How does a binder grip a surface that is partly greasy and partly charged? This site on an Acinetobacter TonB family protein posed that problem: leucine and isoleucine sat on β-strands among glutamates and an arginine, with tyrosines in loops alongside. A nanobody had to cover the hydrophobic parts without leaving polar groups buried and unpaired.

Target sequence, possibly a single domain: QWSRSPRLTVSPKDLQGEARSVVVLIEAEEKGKITNVRVTRSSGIPSLDDKVVRAVRSAKVKPYMENGVAYPSIAEQPCEVTP

Starting nanobody: QVQLQESGGGLVMTGGSLRLSCAVSGRTDSISLMAWFRQAPGKEREFVSGMLWDFGLTYSADSVKDRFTISRDKTKNTVYLQMNSLKPEDTAVYYCAARVGSERVYRFRESDFDYWGQGTQVTVSS

This is the structural model for those sequences.
């Protein structure tokens, strides 16, 4: 989950008139800083994929905690974008 | 019901190379992670290198990331660990491990893996 949500501004032109989805793989440090974002399933629109990646890279996740200790994690995150 | 069998261990000189194999059998369609761990005498078992199975993406411990490479051959259901520039501190029993399931969060801690091989000994001499 997010401690600072991605901010994404999308126009109908960015979506080419259709709802789009992209799946990303997010790598995060133990304190929730996102250190890498990879597209694992493209939206079919490279410029939209790039916008999603940039928005996610500027976000933060809640740390994964186990027994009061924070750990780094890798998570698959589906992202849906609608007109 | 996943079975893992390591092979390829042995004695090698400092600076040498060795390739470990892990034969994977049983119900392999639900595997989500594969990894290599190692345990030196008197030490805890530690993560070496791992792979997110569906994506083919690989990750390695900092101590080995420039020297060890995990890979796979899907046609043979086999996972490999290529070990280059070996050092005496790499001496350990090396284990292959697998996680099954559909969870979308991935971690390479010992407790995250469901199935383990019996291990293969790697000894690096000076």
């Amino acid at each position: 989950q997010w401690s600072r949500s991605p901010r994404l501004t999308v126009s109908p032109k960015d979506l080419q008139g259709e709802a789009r989805s992209v799946v990303v793989l997010i790598e995060a440090e133990e304190k929730g800083k996102i250190t890498n974002v990879r597209v694992t399933r493209s939206s079919g629109i490279p410029s939209l994929d790039d916008k999603v990646v940039r928005a996610v890279r500027s976000a933060k996740v809640k740390p994964y905690m186990e027994n009061g200790v924070a750990y780094p994690s890798i998570a698959e995150q589906p992202c849906e974008v609608t007109p | 019901q996943v079975q893992l069998q390591e092979s390829g261990g042995g004695l090698v000189m400092t600076g040498g190379s060795l390739r470990l194999s892990c034969a994977v059998s049983g119900r392999t369609d639900s595997i989500s992670l594969m990894a290599w761990f190692r345990q030196a005498p008197g030490k805890e078992r530690e993560f070496v290198s791992g792979m997110l199975w569906d994506f083919g993406l690989t990750y390695s411990a900092d101590s080995v990331k420039d020297r060890f490479t995990i890979s796979r051959d899907k046609t043979k259901n086999t996972v490999y660990l290529q070990m280059n520039s070996l050092k005496p501190e790499d001496t350990a029993v090396y284990y292959c491990a697998a996680r099954v399931g559909s969870e979308r969060v991935y971690r390479f801690r010992e407790s995250d893996f469901d199935y383990w091989g019996q291990g293969t000994q790697v000894t690096v001499s000076s």

Numbering runs sequentially along each chain, not by an antibody scheme. All structures and substitution effects here were inferred from computer predictions, not measured.

## Variant 1: Leu52 and Phe55

The first variant combined p.Leu52Ile and p.Phe55Arg in the binder's CDR2. Leu52 had rested against target Leu25 and Ile74, and Phe55 against target Leu25, Thr40 and Glu76.

In silico, the pair lowered affinity sharply, leaving no reliable pose. Putting a charge on a partly hydrophobic patch may have been costly, as may isoleucine's different branching.

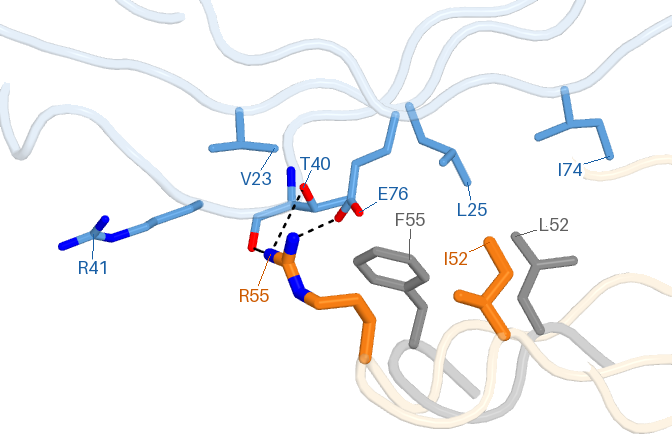
The p.Leu52Ile and p.Phe55Arg sites, with old side chains gray, new ones orange and target residues, including Leu25, Thr40, Ile74 and Glu76, blue. Throughout, dashed lines are the polar contacts of just the one model drawn; the text follows the consensus of the predictions, so the two can differ.

## Variant 2: Phe55 and Phe108

Next, p.Phe55Leu removed the ring lying on target Leu25, Thr40 and Glu76, while p.Phe108Ile changed a CDR3 residue that only grazed target Ile74.

This variant was predicted to bind far more loosely, and its placement was uncertain. Hydrophobicity alone may not replace a flat ring at either position.

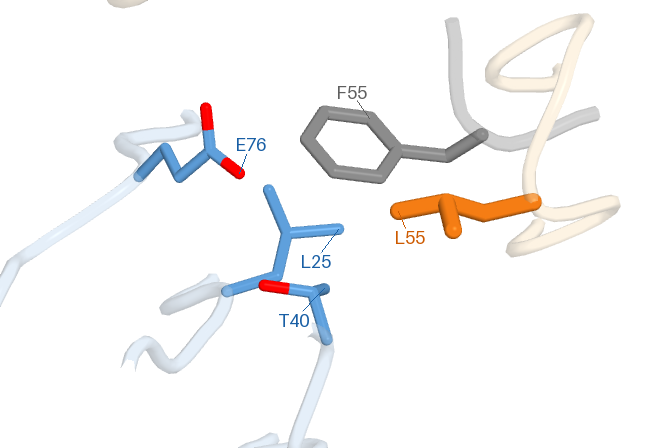
The p.Phe55Leu site with target Leu25, Thr40 and Glu76.

## Variant 3: Phe55 and Arg109

Here p.Phe55Gly accompanied p.Arg109Ile. Phe55 covered the target's strands, while CDR3's Arg109 formed a salt bridge with target Glu66 and leaned on Tyr71.

The prediction: a much worse binder, with no dependable pose. Losing the ring, the positive charge or both could explain it.

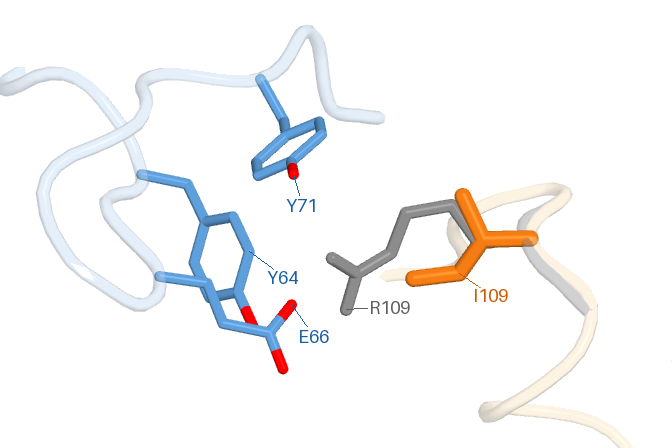
The p.Arg109Ile site, overlaid on the earlier design's pose, with target Tyr64, Glu66 and Tyr71.

## Variant 4: Phe108 and Arg109

The substitutions p.Phe108Val and p.Arg109Met altered the residue brushing target Ile74 and the one paired with target Glu66.

According to the prediction, they made the binder far worse at holding the target, and no convincing complex emerged. Methionine kept much of arginine's reach but not its charge, while valine may have supported the loop poorly.

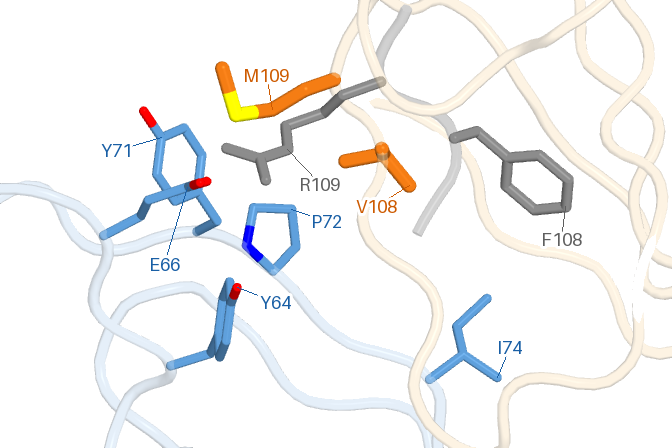
The p.Phe108Val and p.Arg109Met sites near target Glu66, Tyr71 and Ile74.

## Variant 5: Ser32 and Val100

The binder was changed by p.Ser32Asn in CDR1 and p.Val100Thr in CDR3. Neither original residue touched the target consistently.

What followed was enhanced predicted binding, and this became the best design so far. The new residues also lacked steady contacts, but binder Ser111 gained a hydrogen bond to target Glu66. An indirect effect on the loops was possible, though the contacts did not reveal how.

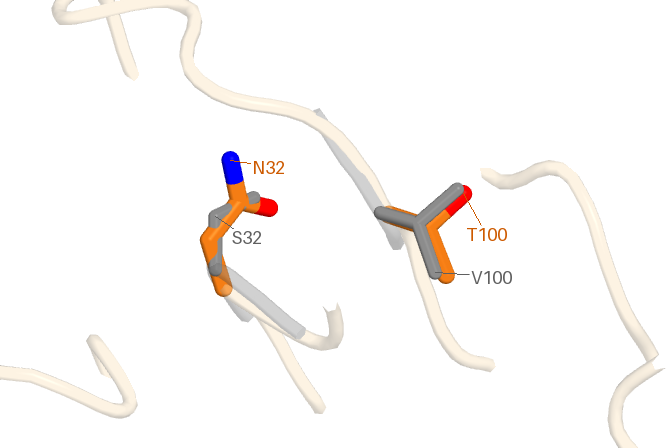
The p.Ser32Asn and p.Val100Thr sites, with no target residue close enough to draw.

## Variant 6: Phe55 and Tyr106

On that new background came p.Phe55Lys and p.Tyr106Leu. Phe55 now touched target Thr40 and Glu76. Tyr106, in CDR3, lay against target Ile74, and their backbones shared a hydrogen bond.

Against the best design so far, this variant lost heavily on predicted affinity and had no trustworthy pose. Leucine could still offer the backbone bond, so the loss of one or both aromatic side chains was the likelier cause.

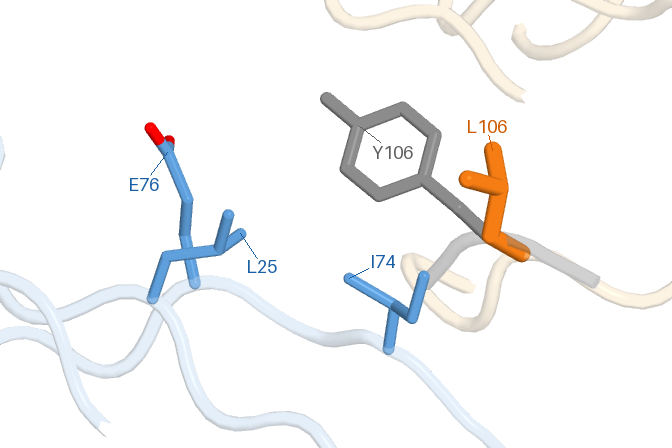
The p.Tyr106Leu site with target Leu25, Ile74 and Glu76.

## Variant 7: Phe55 and Arg107

This variant introduced p.Phe55Tyr over target Thr40 and Glu76, and p.Arg107Tyr where the arginine had met target Tyr64 and Ser73.

In silico, affinity fell. Tyr55 touched target Leu25 and Thr40 and hydrogen-bonded to Glu76, while Tyr107 kept the arginine's partners. Binder Val105 and Arg109 picked up contacts with target Ala75 and Tyr64, respectively, but Arg109 lost a hydrogen bond to target Tyr71. Keeping a ring at 55 may have preserved the pose, yet the added contacts brought no net benefit.

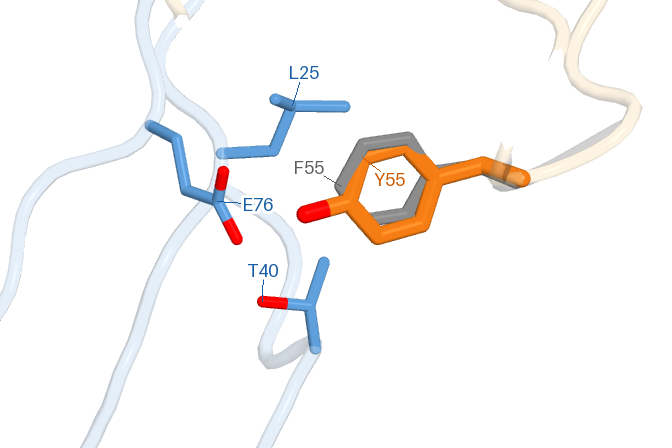
The p.Phe55Tyr site with target Leu25, Thr40 and Glu76.

## Variant 8: Tyr106 and Arg109

With p.Tyr106Phe, the residue on target Ile74 lost its hydroxyl. Alongside it, p.Arg109Pro replaced the partner of target Glu66 and Tyr71.

The result was modelled as binding far more loosely, without a credible pose. Proline removed the charge and constrained the backbone, but the missing hydroxyl could also have mattered.

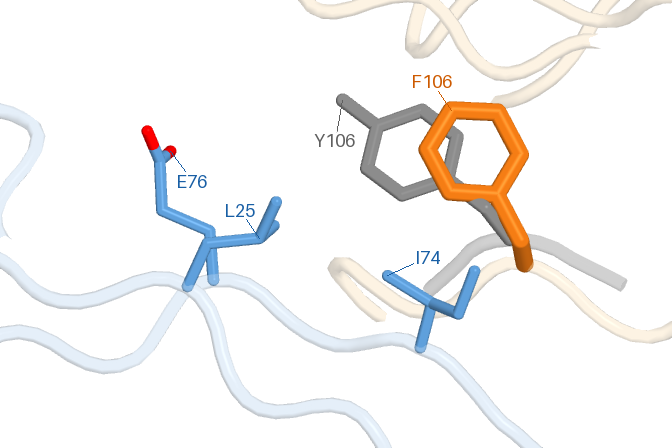
The p.Tyr106Phe site with target Leu25, Ile74 and Glu76.

## Variant 9: Leu52 and Tyr106

Both p.Leu52Glu and p.Tyr106Gly affected side chains covering target Ile74, with Leu52 also reaching target Leu25.

The computed verdict: a far worse binder whose position was unresolved. A carboxylate beside hydrophobic residues and a gap where the ring had been were both plausible liabilities.

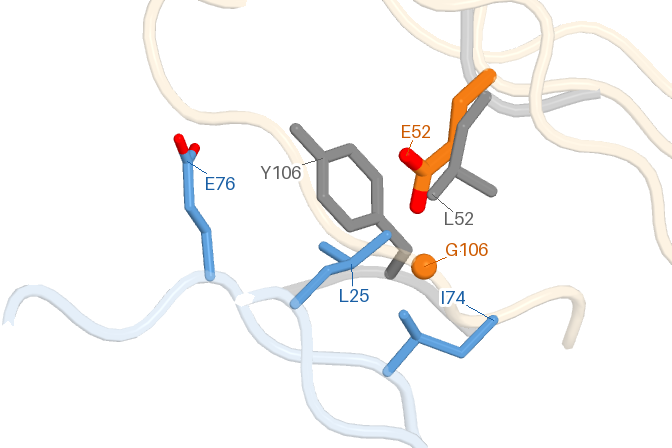
The p.Leu52Glu and p.Tyr106Gly sites, overlaid on the earlier design's pose, with target Leu25, Ile74 and Glu76.

## Variant 10: Val105 and Arg109

Here p.Val105Ala trimmed a residue that skimmed target Ser73, Ile74 and Ala75. Its companion, p.Arg109Lys, replaced the arginine bonded to target Glu66 and Tyr71.

According to the prediction, the binder held the target about as well as before, so neither change was kept. Ala105 remained peripheral. Lys109 retained the salt bridge and touched target Tyr64 and Tyr71, although binder Ser111 lost its bond to Glu66. A long, positive side chain apparently sufficed at 109.

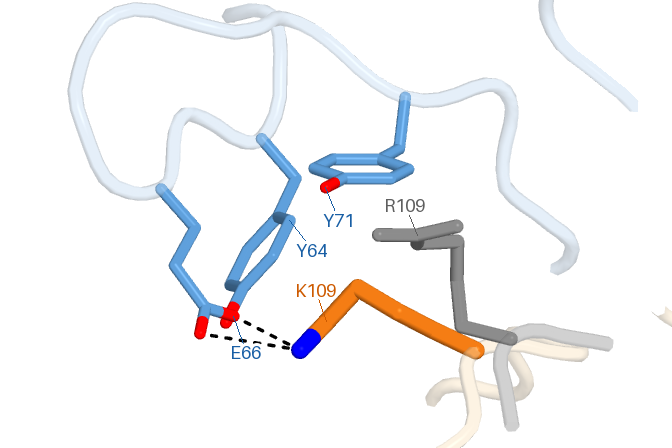
The p.Arg109Lys site with target Tyr64, Glu66 and Tyr71.

## Variant 11: Tyr106 and Arg107

The binder was changed by p.Tyr106Phe, over target Ile74, and p.Arg107Tyr, beside target Tyr64 and Ser73.

Severe impairment of predicted binding followed, with no settled pose. Tyr107 had been compatible with a pose in variant 7, which cast suspicion on the lost hydroxyl at 106 without proving it responsible.

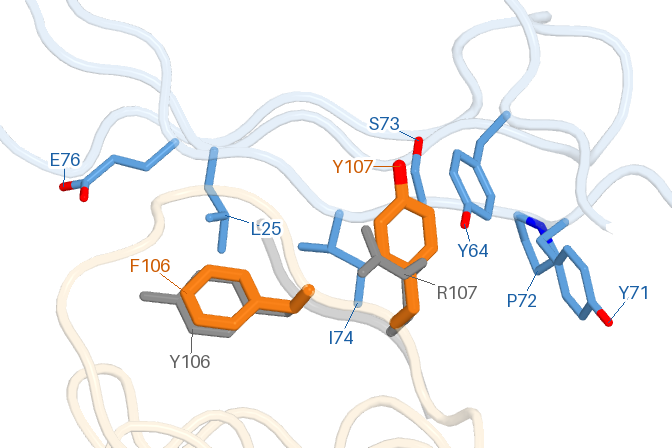
The p.Tyr106Phe and p.Arg107Tyr sites near target Tyr64, Ser73, Ile74 and Glu76.

## Variant 12: Arg104 and Arg109

The pair p.Arg104Leu and p.Arg109Phe removed two CDR3 charges. Arg104 had lain against target Glu76, bonding backbone to backbone, while Arg109 engaged target Glu66 and Tyr71.

Against the best design so far, the variant lost badly on computed affinity. Leu104 kept the backbone bond and reached target Pro78, and Phe109 touched target Tyr64, Glu66 and Tyr71. Binder Tyr106 even gained a hydrogen bond to Glu76. However, Glu66 lost its salt bridge and its bond from binder Ser111, and binder Leu52 slipped off target Ile74. Extra packing probably could not compensate for leaving acidic residues without positive neighbours.

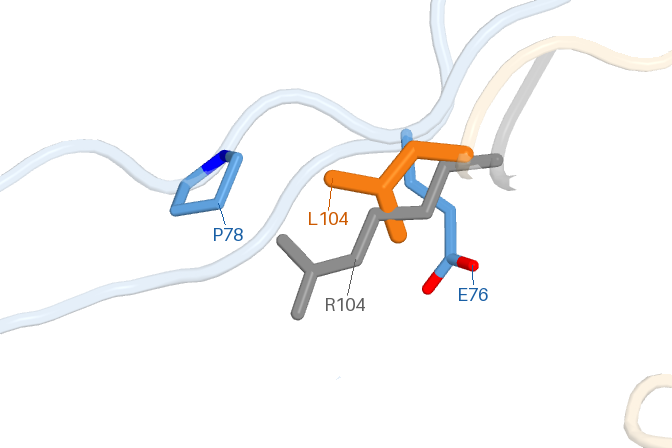
The p.Arg104Leu site with target Glu76 and Pro78.

## Variant 13: Asp54 and Ser111

In CDR2, p.Asp54Asn neutralised a residue with no stable target contact. In CDR3, p.Ser111Gly removed the serine that hydrogen-bonded to target Glu66.

In silico, the pair raised affinity, making this the best design so far. Neither new residue held a steady contact, but binder Tyr106 now touched and hydrogen-bonded to target Glu76. Dropping a negative charge might have helped against this glutamate-rich site, although its effect was not isolated.

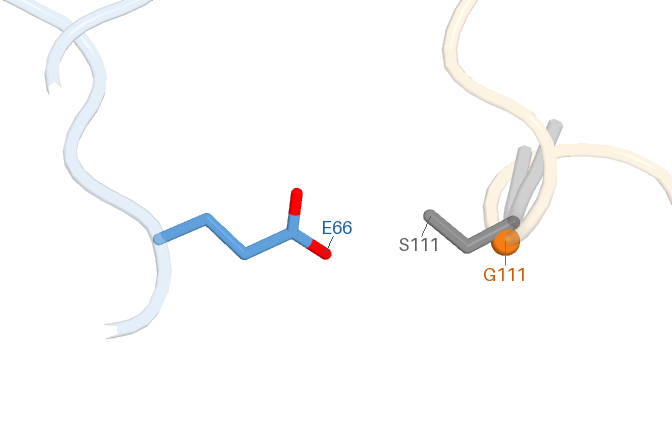
The p.Ser111Gly site with target Glu66.

## Variant 14: Arg107 and Gly111

Next, p.Arg107Ile replaced the arginine against target Tyr64 and Ser73, and p.Gly111Ser restored serine where glycine had made no lasting contact.

This variant was predicted to bind more tightly and was carried forward. Ile107 kept both partners and added target Tyr71, Ser111 regained its bond to target Glu66, and binder Val105 settled against target Tyr64. Binder Arg109 stayed beside Glu66 but lost the salt bridge, so that bond itself was dispensable here. A compact hydrophobic residue may have fitted between the tyrosines, though the serine could share the credit.

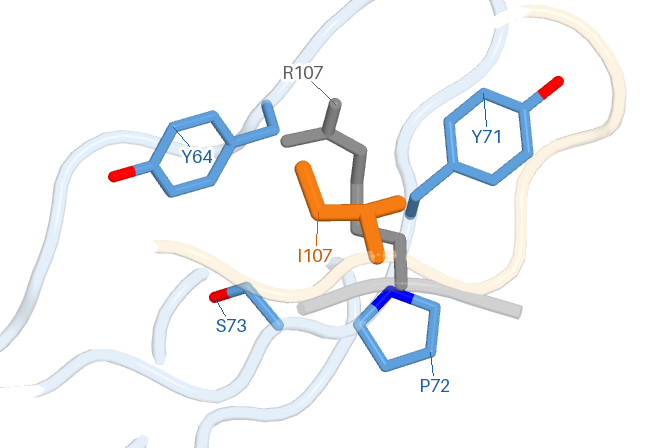
The p.Arg107Ile site with target Tyr64, Tyr71, Pro72 and Ser73.

## Variant 15: Val105 and Arg109

Two large rings arrived through p.Val105Trp and p.Arg109Tyr. Val105 had touched target Tyr64, and Arg109 had lain along target Glu66 and Tyr71.

The prediction: a much worse binder, lacking a reliable pose. Tryptophan may have crowded the interface, and tyrosine removed the positive charge near Glu66.

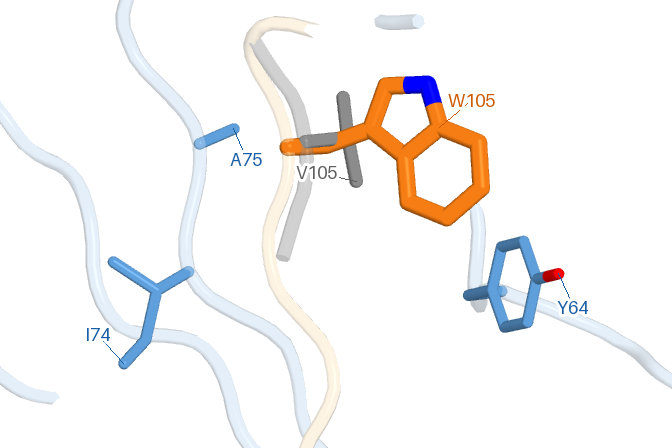
The p.Val105Trp site with target Tyr64, Ile74 and Ala75.

## Variant 16: Tyr106 and Ile107

The substitutions p.Tyr106Asp and p.Ile107Gln made CDR3 more polar. Tyr106 had engaged target Ile74 and Glu76, and Ile107 target Tyr64, Tyr71 and Ser73.

According to the prediction, the binder became far worse at holding the target and could not be placed with confidence. Aspartate may have repelled Glu76, and both changes gave up hydrophobic surface.

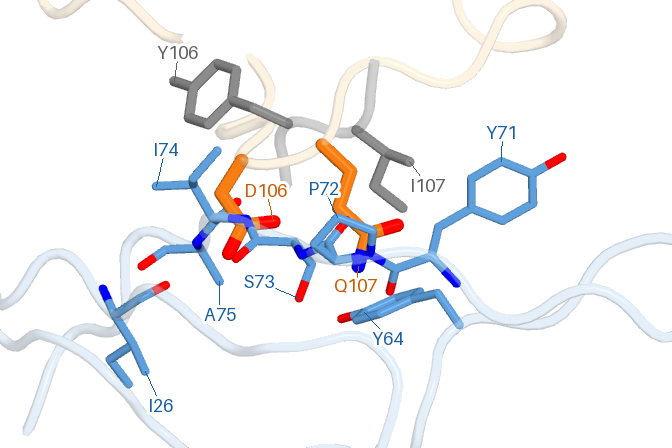
The p.Tyr106Asp and p.Ile107Gln sites, overlaid on the earlier design's pose, near target Tyr64, Tyr71, Ser73 and Ile74.

## The resulting design

The best design overall was variant 14, carrying p.Ser32Asn, p.Asp54Asn, p.Val100Thr and p.Arg107Ile. Its predicted binding was far better than the starting nanobody's, and its interface was modelled with confidence.

Final sequence: QVQLQESGGGLVMTGGSLRLSCAVSGRTDSINLMAWFRQAPGKEREFVSGMLWNFGLTYSADSVKDRFTISRDKTKNTVYLQMNSLKPEDTAVYYCAARTGSERVYIFRESDFDYWGQGTQVTVSS

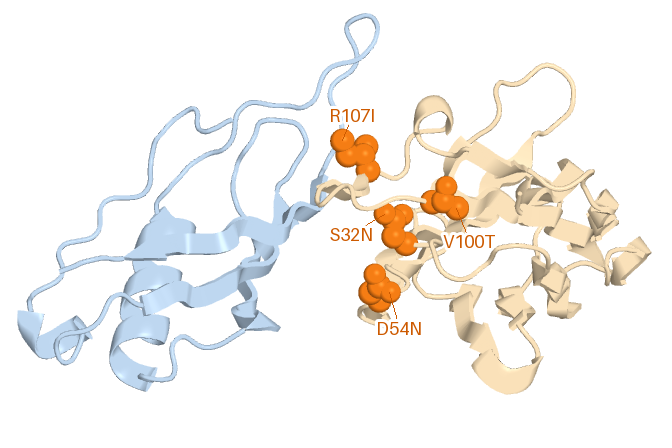
The final complex, with the target pale blue, the binder pale orange and side chains that differ from the start as orange spheres.

## What this target wants

The predictions favored a CDR3 that paired with the target's strand, through backbone bonds from binder Arg104 to Glu76 and binder Tyr106 to Ile74. They favored tyrosine at 106, covering Ile74 and hydrogen-bonding to Glu76. In CDR2, they favored Leu52 on target Ile74 and Phe55 across target Leu25, Thr40 and Glu76. Binder Leu57 on target Arg38, and binder Tyr59 bonded to target Glu27, completed the interface but were never varied.

Facing the target's tyrosine-bearing loops, the favored binder had a small side chain at 105, isoleucine at 107, a positive residue at 109 and Ser111 bonded to target Glu66.

Because substitutions always came in pairs, individual effects remained inferences. Still, the predictions argued against losing the rings at 55, 106 or 108, placing acids over the hydrophobic patch, adding bulk at 105 or making 109 neutral.